# Side-chain requirements for an antibody against a Rheinheimera STAS domain

A binder to a mixed protein surface must cover exposed nonpolar side chains while accommodating the charged and polar groups among them. This site on a STAS domain-containing protein from Rheinheimera poses that problem across both helices and loops.

Target sequence: MSVQITPKADFLVVEFGHDLTIFTVRDCYEALKKLTSMTMEKVILDLSAVNDFDSSGVQLVLWVMQHHKDKNFTLTHSENPAVSRVFQLYSLDFTSDAAAI

Starting antibody Fv: VH: QVQLVQSGAEVKKPGASVKVSCKASGYTRTDYYISWVRQAPGQGLEWMGVIRRSSSPYYAQKLQGRVTMTTDTSTSTAYMELRSLRSDDTAVYYCARFEEHYLDVWGQGTTVTVSS VL: DIQMTQSPSSLSASVGDRVTITCRASEDKFFLVSWYQQKPGKAPKLLIYASDNIRTGVPSRFSGSGSGTDFTLTISSLQPEDFATYYCQQIFSPITFGQGTKLEIK

Backbone model:
């Protein structure tokens, strides 16, 4: 499973699977297109389960946040070592605030 | 210094298959991706797919069903096999290392000529 | 799928000229583009990654910029060894190259 979107009382949780790489980002992209039709404004992007991450994963995360301007995105677990190492290569830091981007 | 050395030129008939090898040397990591790119005479670069170790490869849609990419980690060698060859498969086939940033090391190319 | 359209497809220029090559994505899906140089009979060579990062060993006269759908490669003062074909590439999904820009001696 590349990504799962779970509605909660007043927000959506997007849980990424084990791999968020060039091998999986197309499936994630296709699954995340449905955010356009969902009415909840607040969205949590949860990176806790990610063990394998590359530059395609970075591009997907940035695209999701920028392409859905009607949503307020929050990244959680961006300090996950598998993810934070790659974010550092691009001078990106989400650890201080879930809405930092 | 990382080098990618490819197998030699091939001449094939339509309907045959070709398997190109790409051996990595000077590389201490086994956790890298290999991408395959081809270039027909006088044409641009066409991405074919990417593989990481013996994981499931990701192929260009145009080639789905005709291409198989594999690796042998014990010999640090990647393979690309293209089946049901057509004359428009005539090209130079490159392997290239895909690191975190892009295709940064390229093999020398393997010319595959498909003619009757 | 994402199409990368380069402009111009060919360009004649003189040594010392400033050259700009553009690459346009068909959709706003990514932020990172790489640029490659290819000389006849040779494998492509990476110049720029992540849109504006110059690969180690590449002359500082090369620079990249852009975001959204529009990306550029600039050569600030053209040298004789820069006459080649240049390709842009996106890696989002699937990986695609632009059709190339041939840079020739005027």
């Amino acid at each position: 499973m590349s990504v799962q979107i779970t509605p909660k009382a007043d927000f959506l949780v997007v849980e990424f699977g084990h791999d968020l790489t060039i091998f999986t980002v197309r499936d994630c992209y296709e699954a995340l297109k449905k955010l356009t039709s969902m009415t909840m404004e607040k969205v949590i992007l949860d990176l806790s389960a990610v063990n394998d991450f590359d530059s395609s994963g970075v591009q997907l995360v940035l695209w999701v946040m920028q392409h859905h301007k009607d949503k307020n995105f929050t990244l959680t677990h961006s300090e996950n070592p598998a993810v934070s190492r790659v974010f550092q290569l691009y001078s990106l830091d989400f650890t201080s605030d879930a809405a930092a981007i | 210094q990382v080098q990618l050395v490819q197998s030699g030129a091939e001449v094939k008939k339509p309907g045959a298959s070709v398997k190109v090898s790409c051996k990595a040397s000077g590389y201490t990591r086994t956790d890298y991706y290999i991408s395959w790119v081809r270039q027909a005479p006088g044409q641009g670069l066409e991405w074919m797919g990417v593989i990481r170790r013996s994981s499931s490869p990701y192929y260009a849609q145009k080639l789905q069903g005709r291409v198989t990419m594999t690796t042998d980690t014990s010999t640090s060698t990647a393979y690309m096999e293209l089946r049901s060859l057509r004359s428009d498969d005539t090209a130079v086939y490159y392997c290239a290392r895909f690191e975190e940033h892009y295709l940064d090391v390229w093999g020398q190319g393997t010319t595959v000529t498909v003619s009757s | 799928d994402i199409q990368m359209t380069q402009s111009p497809s060919s360009l004649s220029a003189s040594v010392g000229d400033r050259v700009t090559i553009t690459c346009r994505a068909s959709e706003d899906k990514f932020f990172l583009v790489s640029w490659y140089q290819q000389k006849p009979g040779k494998a492509p060579k990476l110049l720029i990654y992540a849109s504006d990062n110059i690969r180690t060993g590449v002359p500082s006269r090369f620079s990249g910029s852009g975001s959204g759908t529009d990306f550029t490669l600039t050569i600030s003062s053209l040298q004789p060894e820069d006459f080649a074909t240049y390709y842009c590439q996106q890696i989002f999904s699937p990986i695609t190259f632009g059709q190339g820009t041939k840079l020739e001696i005027k």

All structures and binding effects described here are predicted by computation, and none is measured. HC and LC mark the binder's heavy and light chains, numbered sequentially along each. Every step modifies the current lead, initially the starting design, and substitutions are carried forward only where stated.

## Step 1. HC 51 and LC 50

Substituting I to V at HC position 51 and A to T at LC position 50 is predicted to be neutral. Either HC residue only grazes target F23, and LC T50 rests against target Y90 as alanine does, suggesting room for a slightly larger group.

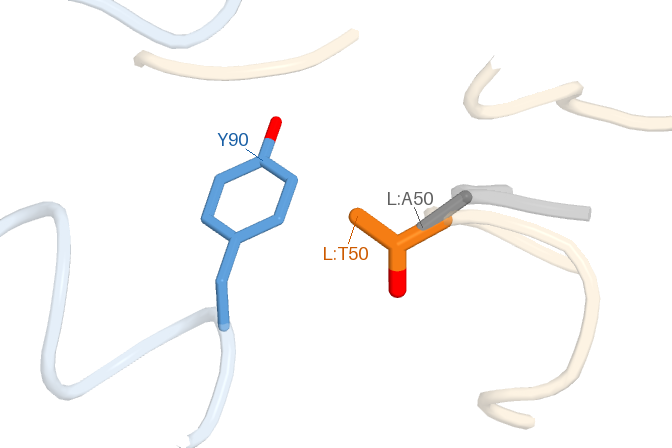
A to T at LC position 50 beside target Y90, with the old side chain gray, the new one orange and the target blue. Throughout, dashed lines are the polar contacts of just the one model drawn; some don't hold up in repeat predictions, and the text doesn't count them.

## Step 2. HC 50 and LC 92

V to W at HC position 50 with F to Y at LC position 92 is predicted to diminish binding sharply. In the current lead, HC V50 meets target F23, while LC F92 lies against target Y29, Q59 and L60. The variant cannot be placed reliably, so crowding by the indole or hydroxyl is only a possibility.

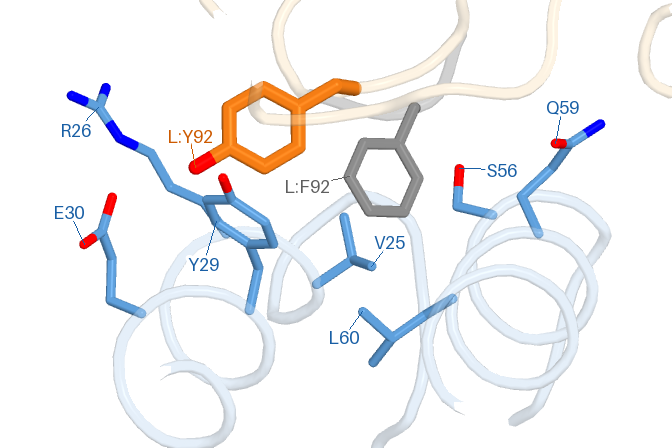
F to Y at LC position 92, near target Y29, Q59 and L60.

## Step 3. HC 33 and 51, LC 31

Y to Q at HC position 33, I to L at HC position 51 and F to D at LC position 31 are together predicted to be strongly deleterious. HC Y33 normally covers target I22 and F23 and hydrogen-bonds to target D54, whereas the other replaced residues make marginal contact. Losing its ring is a plausible cause, although no dependable complex emerges.

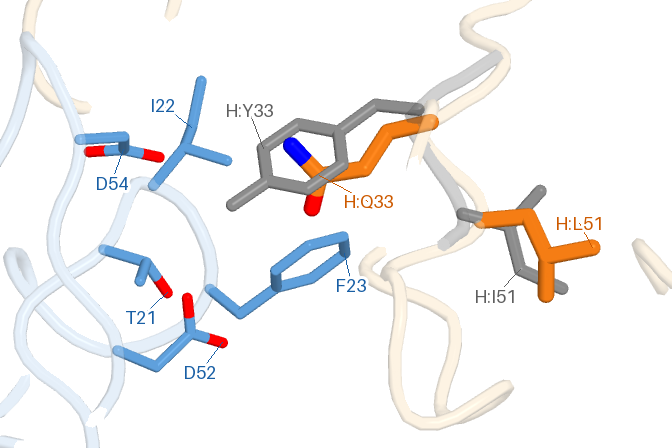
Y to Q at HC position 33 and I to L at HC position 51, overlaid on the earlier pose near target I22, F23 and D54.

## Step 4. HC 58 and 98, LC 91

Combining Y to N at HC position 58, F to L at HC position 98 and I to M at LC position 91 leaves predicted binding about unchanged. HC N58 trades packing against target I22 for a hydrogen bond to its backbone. This may offset losses elsewhere: HC L98 leaves target I22, LC M91 leaves target S55, and HC E100 loses its salt bridge to target R85.

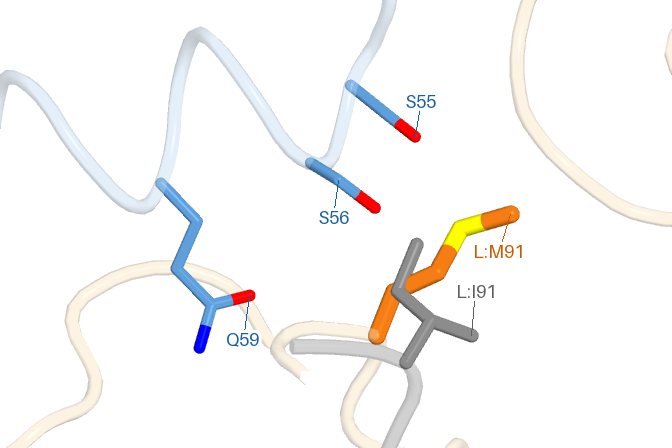
I to M at LC position 91, with target S55, S56 and Q59.

## Step 5. HC 33, LC 32 and 95

Y to W at HC position 33, L to F at LC position 32 and I to V at LC position 95 are predicted to diminish binding. Beforehand, HC Y33 and LC I95 share target I22, and LC L32 contacts target Q59. The larger rings may fit poorly, but the variant's placement is uncertain.

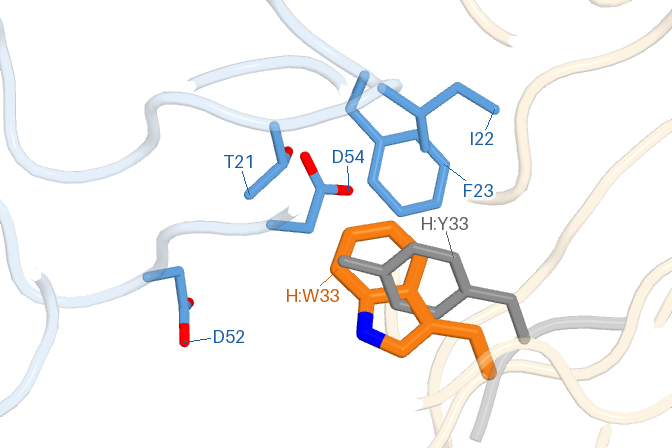
Y to W at HC position 33, beside target I22, F23 and D54.

## Step 6. LC 30, 92 and 95

Three LC substitutions, F to L at position 30, F to P at 92 and I to L at 95, are predicted to be deleterious. Proline probably cannot reproduce the reach of LC F92 across target Y29, Q59 and L60. Without a trustworthy pose, however, the individual effects remain unresolved.

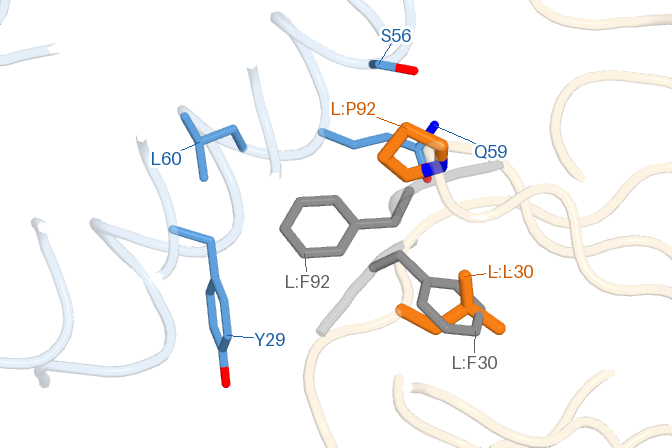
F to P at LC position 92 and F to L at LC position 30, overlaid on the earlier pose near target Y29, Q59 and L60.

## Step 7. HC 51 and 98, LC 92

I to G at HC position 51, F to L at HC position 98 and F to L at LC position 92 are predicted to be neutral. LC L92 preserves the ring's contacts and adds target W63, suggesting that an aliphatic group can serve here. HC L98 still meets target I22, while the salt bridge from HC R52 to target D52 disappears.

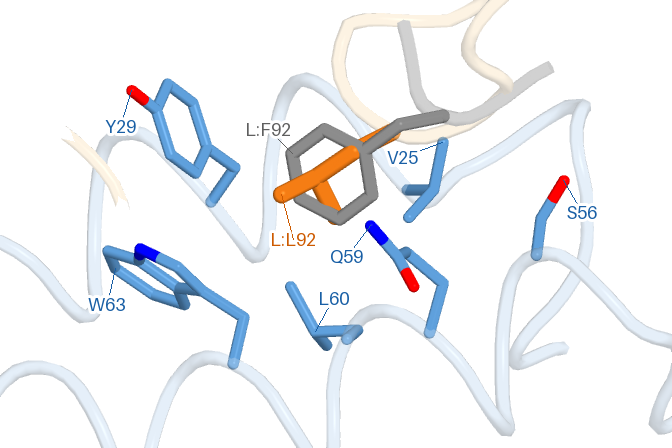
F to L at LC position 92, among target Y29, Q59, L60 and W63.

## Step 8. HC 33 and 52, LC 29

Y to V at HC position 33, R to I at HC position 52 and K to M at LC position 29 are predicted to diminish binding. The original side chains make polar interactions with target D54, D52 and Y29, respectively. Their nonpolar replacements cannot, which may explain the result, though the new geometry is unreliable.

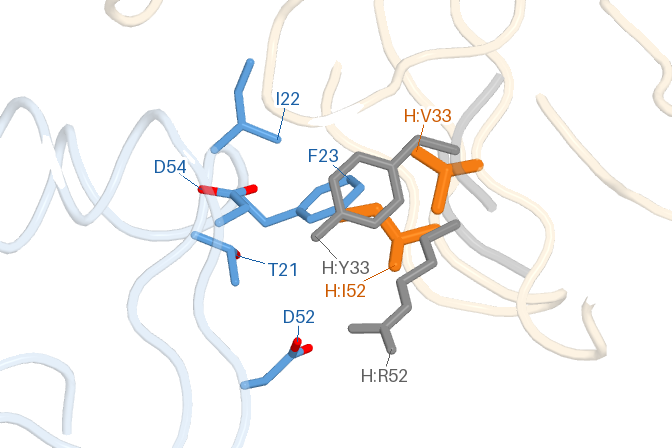
Y to V at HC position 33 and R to I at HC position 52, overlaid on the earlier pose near target F23, D52 and D54.

## Step 9. HC 98, LC 29 and 31

F to Y at HC position 98, K to L at LC position 29 and F to I at LC position 31 are predicted to boost binding, and this variant becomes the current lead. The HC ring switches from target I22 to D54, a polar neighbour that may suit tyrosine. Neither new LC residue makes persistent contact, but LC L32 gains target V58. No single substitution can be credited.

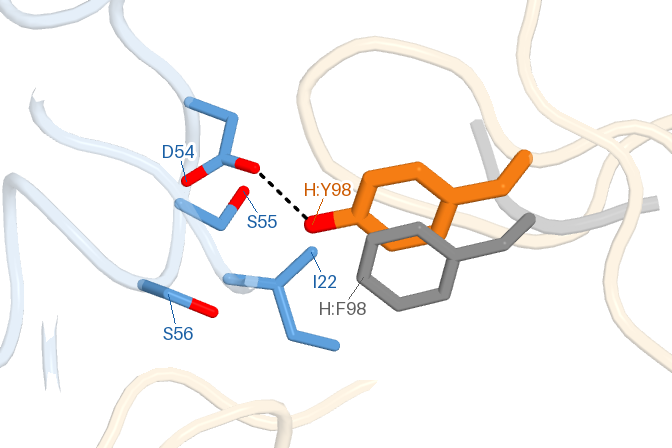
F to Y at HC position 98, with target I22, D54, S55 and S56.

## Step 10. HC 33 and 58

Y to F at both HC positions 33 and 58 is predicted to be deleterious. Both rings retain their packing around target F23, and HC F33 adds target T21. The hydroxyls are all that is removed, so at least one appears useful, although the contacts do not show why.

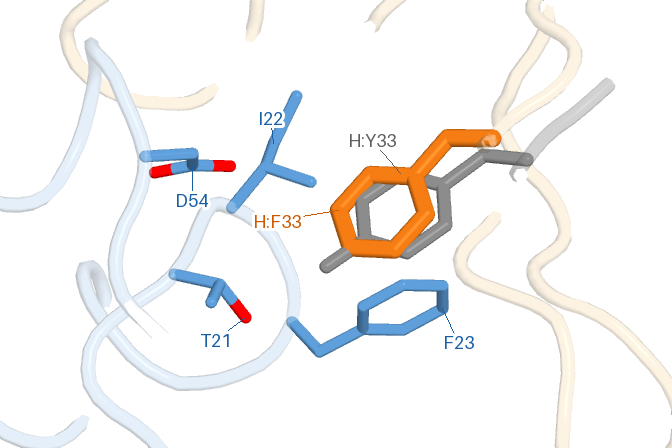
Y to F at HC position 33, beside target T21, I22, F23 and D54.

## Step 11. HC 33, 51 and 98

Three HC substitutions, Y to L at position 33, I to L at 51 and Y to R at 98, are predicted to diminish binding greatly. They remove the rings lying against target I22, F23 and D54, and no credible pose results. Any attraction between arginine and target D54 seems insufficient to compensate.

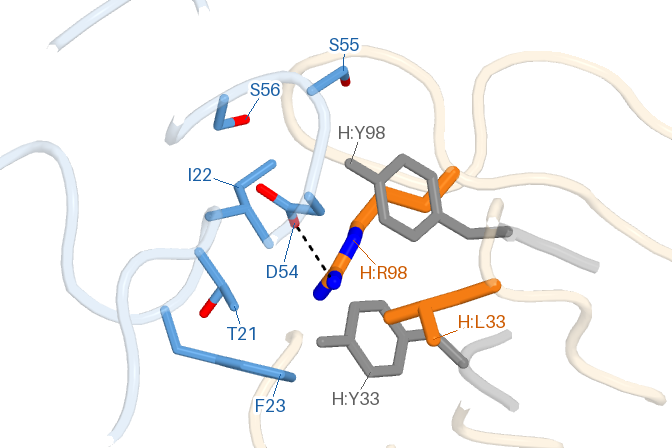
Y to R at HC position 98 and Y to L at HC position 33, near target I22, F23 and D54.

## Step 12. HC 34 and 57

I to M at HC position 34 with P to T at HC position 57 is predicted to be beneficial, and both are carried forward. HC 34 stays off the interface, while HC T57 now brushes target F23 and HC S56 settles against it. Removing proline may let the loop adjust, but contacts are also lost elsewhere, leaving the gain only partly explained.

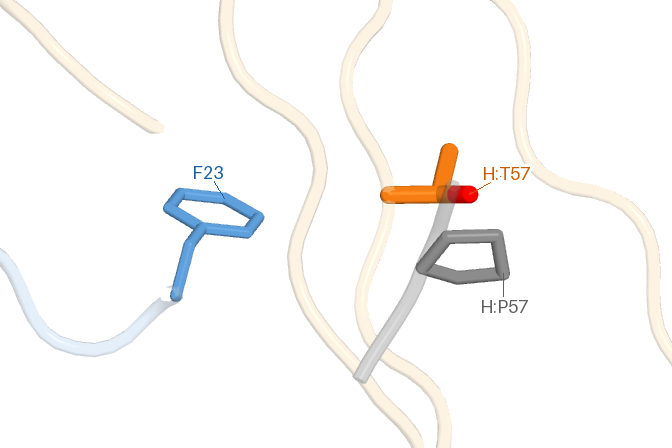
P to T at HC position 57, beside target F23.

## Step 13. HC 58, LC 93 and 94

Y to N at HC position 58, S to L at LC position 93 and P to S at LC position 94 are predicted to boost binding greatly, and all enter the current lead. Where serine meets only target R26, LC L93 spans target V25, R26 and Y29, plausibly burying more nonpolar surface. HC N58 exchanges ring packing for a hydrogen bond to the target I22 backbone. LC S94 makes only glancing contact, while LC D1 gains a salt bridge to target R26 and LC I31 reaches target Y90. The benefit belongs to the combination.

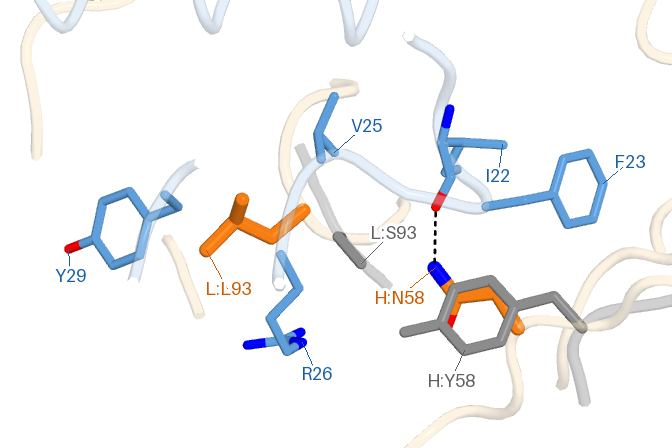
S to L at LC position 93 and Y to N at HC position 58, with target I22, F23, V25, R26 and Y29.

## Step 14. LC 32 and 92

L to R at LC position 32 with F to S at LC position 92 is predicted to be strongly deleterious. Arginine hydrogen-bonds to target S55 but gives up leucine's contacts with target V58 and Y90. Serine abandons target Y29, Q59, L60 and W63, and the binder shifts. New polar interactions apparently cannot repay the lost hydrophobic packing.

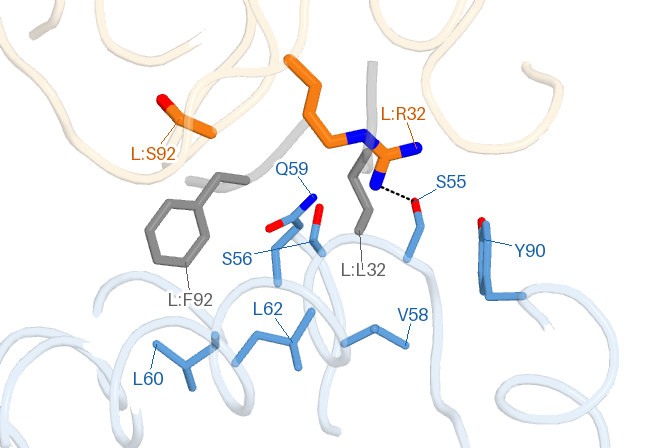
F to S at LC position 92 and L to R at LC position 32, near target S55, V58, Q59, L60 and Y90.

## Step 15. HC 50 and 98, LC 50

V to I at HC position 50, Y to F at HC position 98 and A to Y at LC position 50 are predicted to diminish binding. Both enlarged residues keep their partners without gaining others. HC F98 loses tyrosine's light contact with target D54, S55 and S56, and LC I91 leaves target S55. Either added bulk or the missing hydroxyl could be responsible.

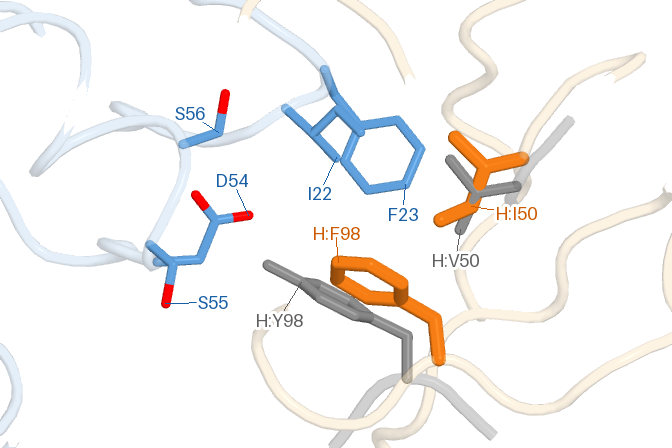
V to I at HC position 50 and Y to F at HC position 98, with target I22, F23 and D54.

## Step 16. HC 54 and 101, LC 55

S to D at HC position 54, H to T at HC position 101 and R to E at LC position 55 are predicted to be neutral. Neither new carboxylate engages the target. HC T101 loses histidine's hydrogen bond to target Y90 but lies against target L89 and Y90, and a new hydrogen bond from HC Y98 to target S55 may compensate.

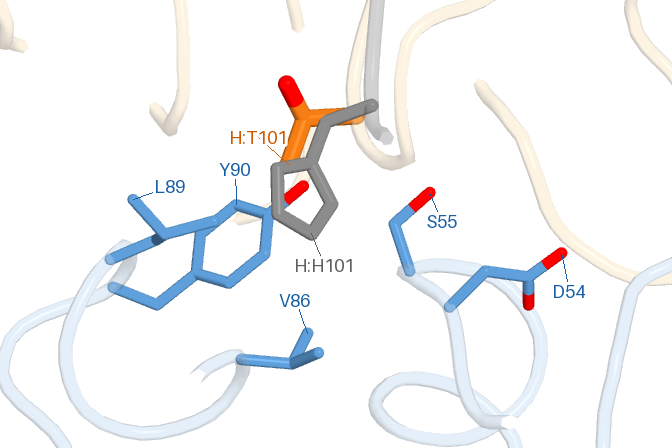
H to T at HC position 101, near target L89 and Y90.

## Step 17. HC 58, LC 92 and 93

N to L at HC position 58, F to Q at LC position 92 and L to M at LC position 93 are predicted to be deleterious. Methionine preserves leucine's contacts. The likelier costs are the lost hydrogen bond from HC 58 to target I22 and the withdrawal of LC 92 from target Y29, L60 and W63.

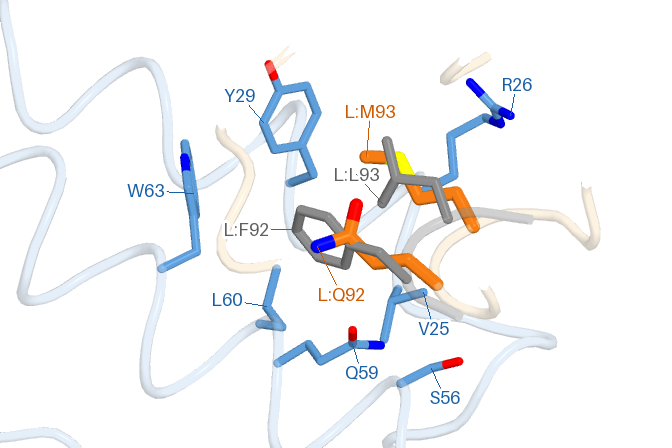
F to Q at LC position 92 and L to M at LC position 93, with target V25, Y29, Q59 and W63.

## Step 18. LC 30 and 91

F to H at LC position 30 with I to V at LC position 91 is predicted to have little effect. Histidine covers target L62 and L92 as phenylalanine does. The shorter valine loosens contact with target I22 and S55, perhaps balanced by a hydrogen bond from HC Y98 to target S55.

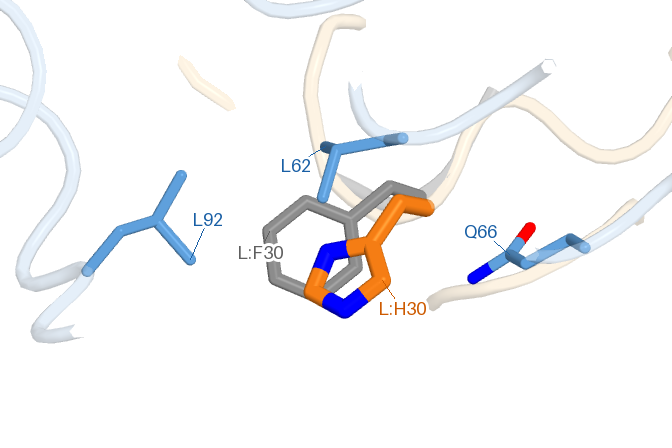
F to H at LC position 30, beside target L62, Q66 and L92.

## What the target asks of a binder

The best design is the step 13 variant, which includes the substitutions of steps 9 and 12 and is predicted to bind far better than the start.

Final sequence: VH: QVQLVQSGAEVKKPGASVKVSCKASGYTRTDYYMSWVRQAPGQGLEWMGVIRRSSSTNYAQKLQGRVTMTTDTSTSTAYMELRSLRSDDTAVYYCARYEEHYLDVWGQGTTVTVSS VL: DIQMTQSPSSLSASVGDRVTITCRASEDLFILVSWYQQKPGKAPKLLIYASDNIRTGVPSRFSGSGSGTDFTLTISSLQPEDFATYYCQQIFLSITFGQGTKLEIK

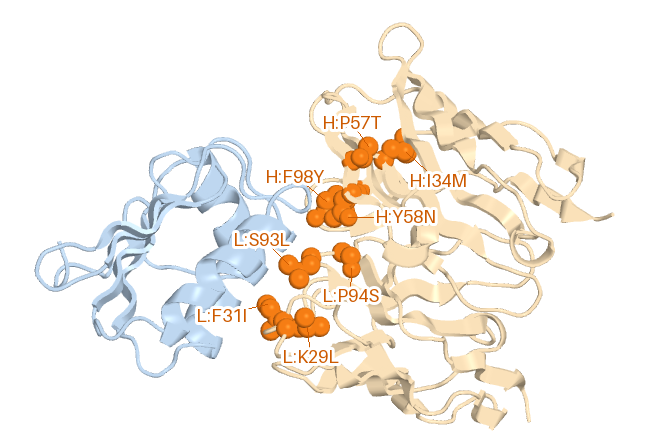
The final complex, with the target pale blue, the binder pale orange and side chains that differ from the start as orange spheres.

Because every step combines substitutions, preferences at single positions are inferences. Around target I22 and F23, the predictions favor tyrosine at HC 33, which also hydrogen-bonds to target D54, and a compact valine at HC 50. Arginine at HC 52 covers target F23 and pairs with an aspartate, target D19 in the final model. Asparagine at HC 58 satisfies the target backbone, and tyrosine appears to suit HC 98.

Along the helices, they favor hydrophobic LC side chains: phenylalanine or possibly leucine at LC 92 against target Y29, L60 and W63, leucine at LC 93 across target V25, R26 and Y29, and leucine at LC 32 against target V58 and Y90. LC 30, LC 91 and HC 101 appear more tolerant. The predictions disfavor combinations that replace HC Y33, enlarge HC V50, or trade the nonpolar packing of LC 32 and LC 92 for polar or charged groups.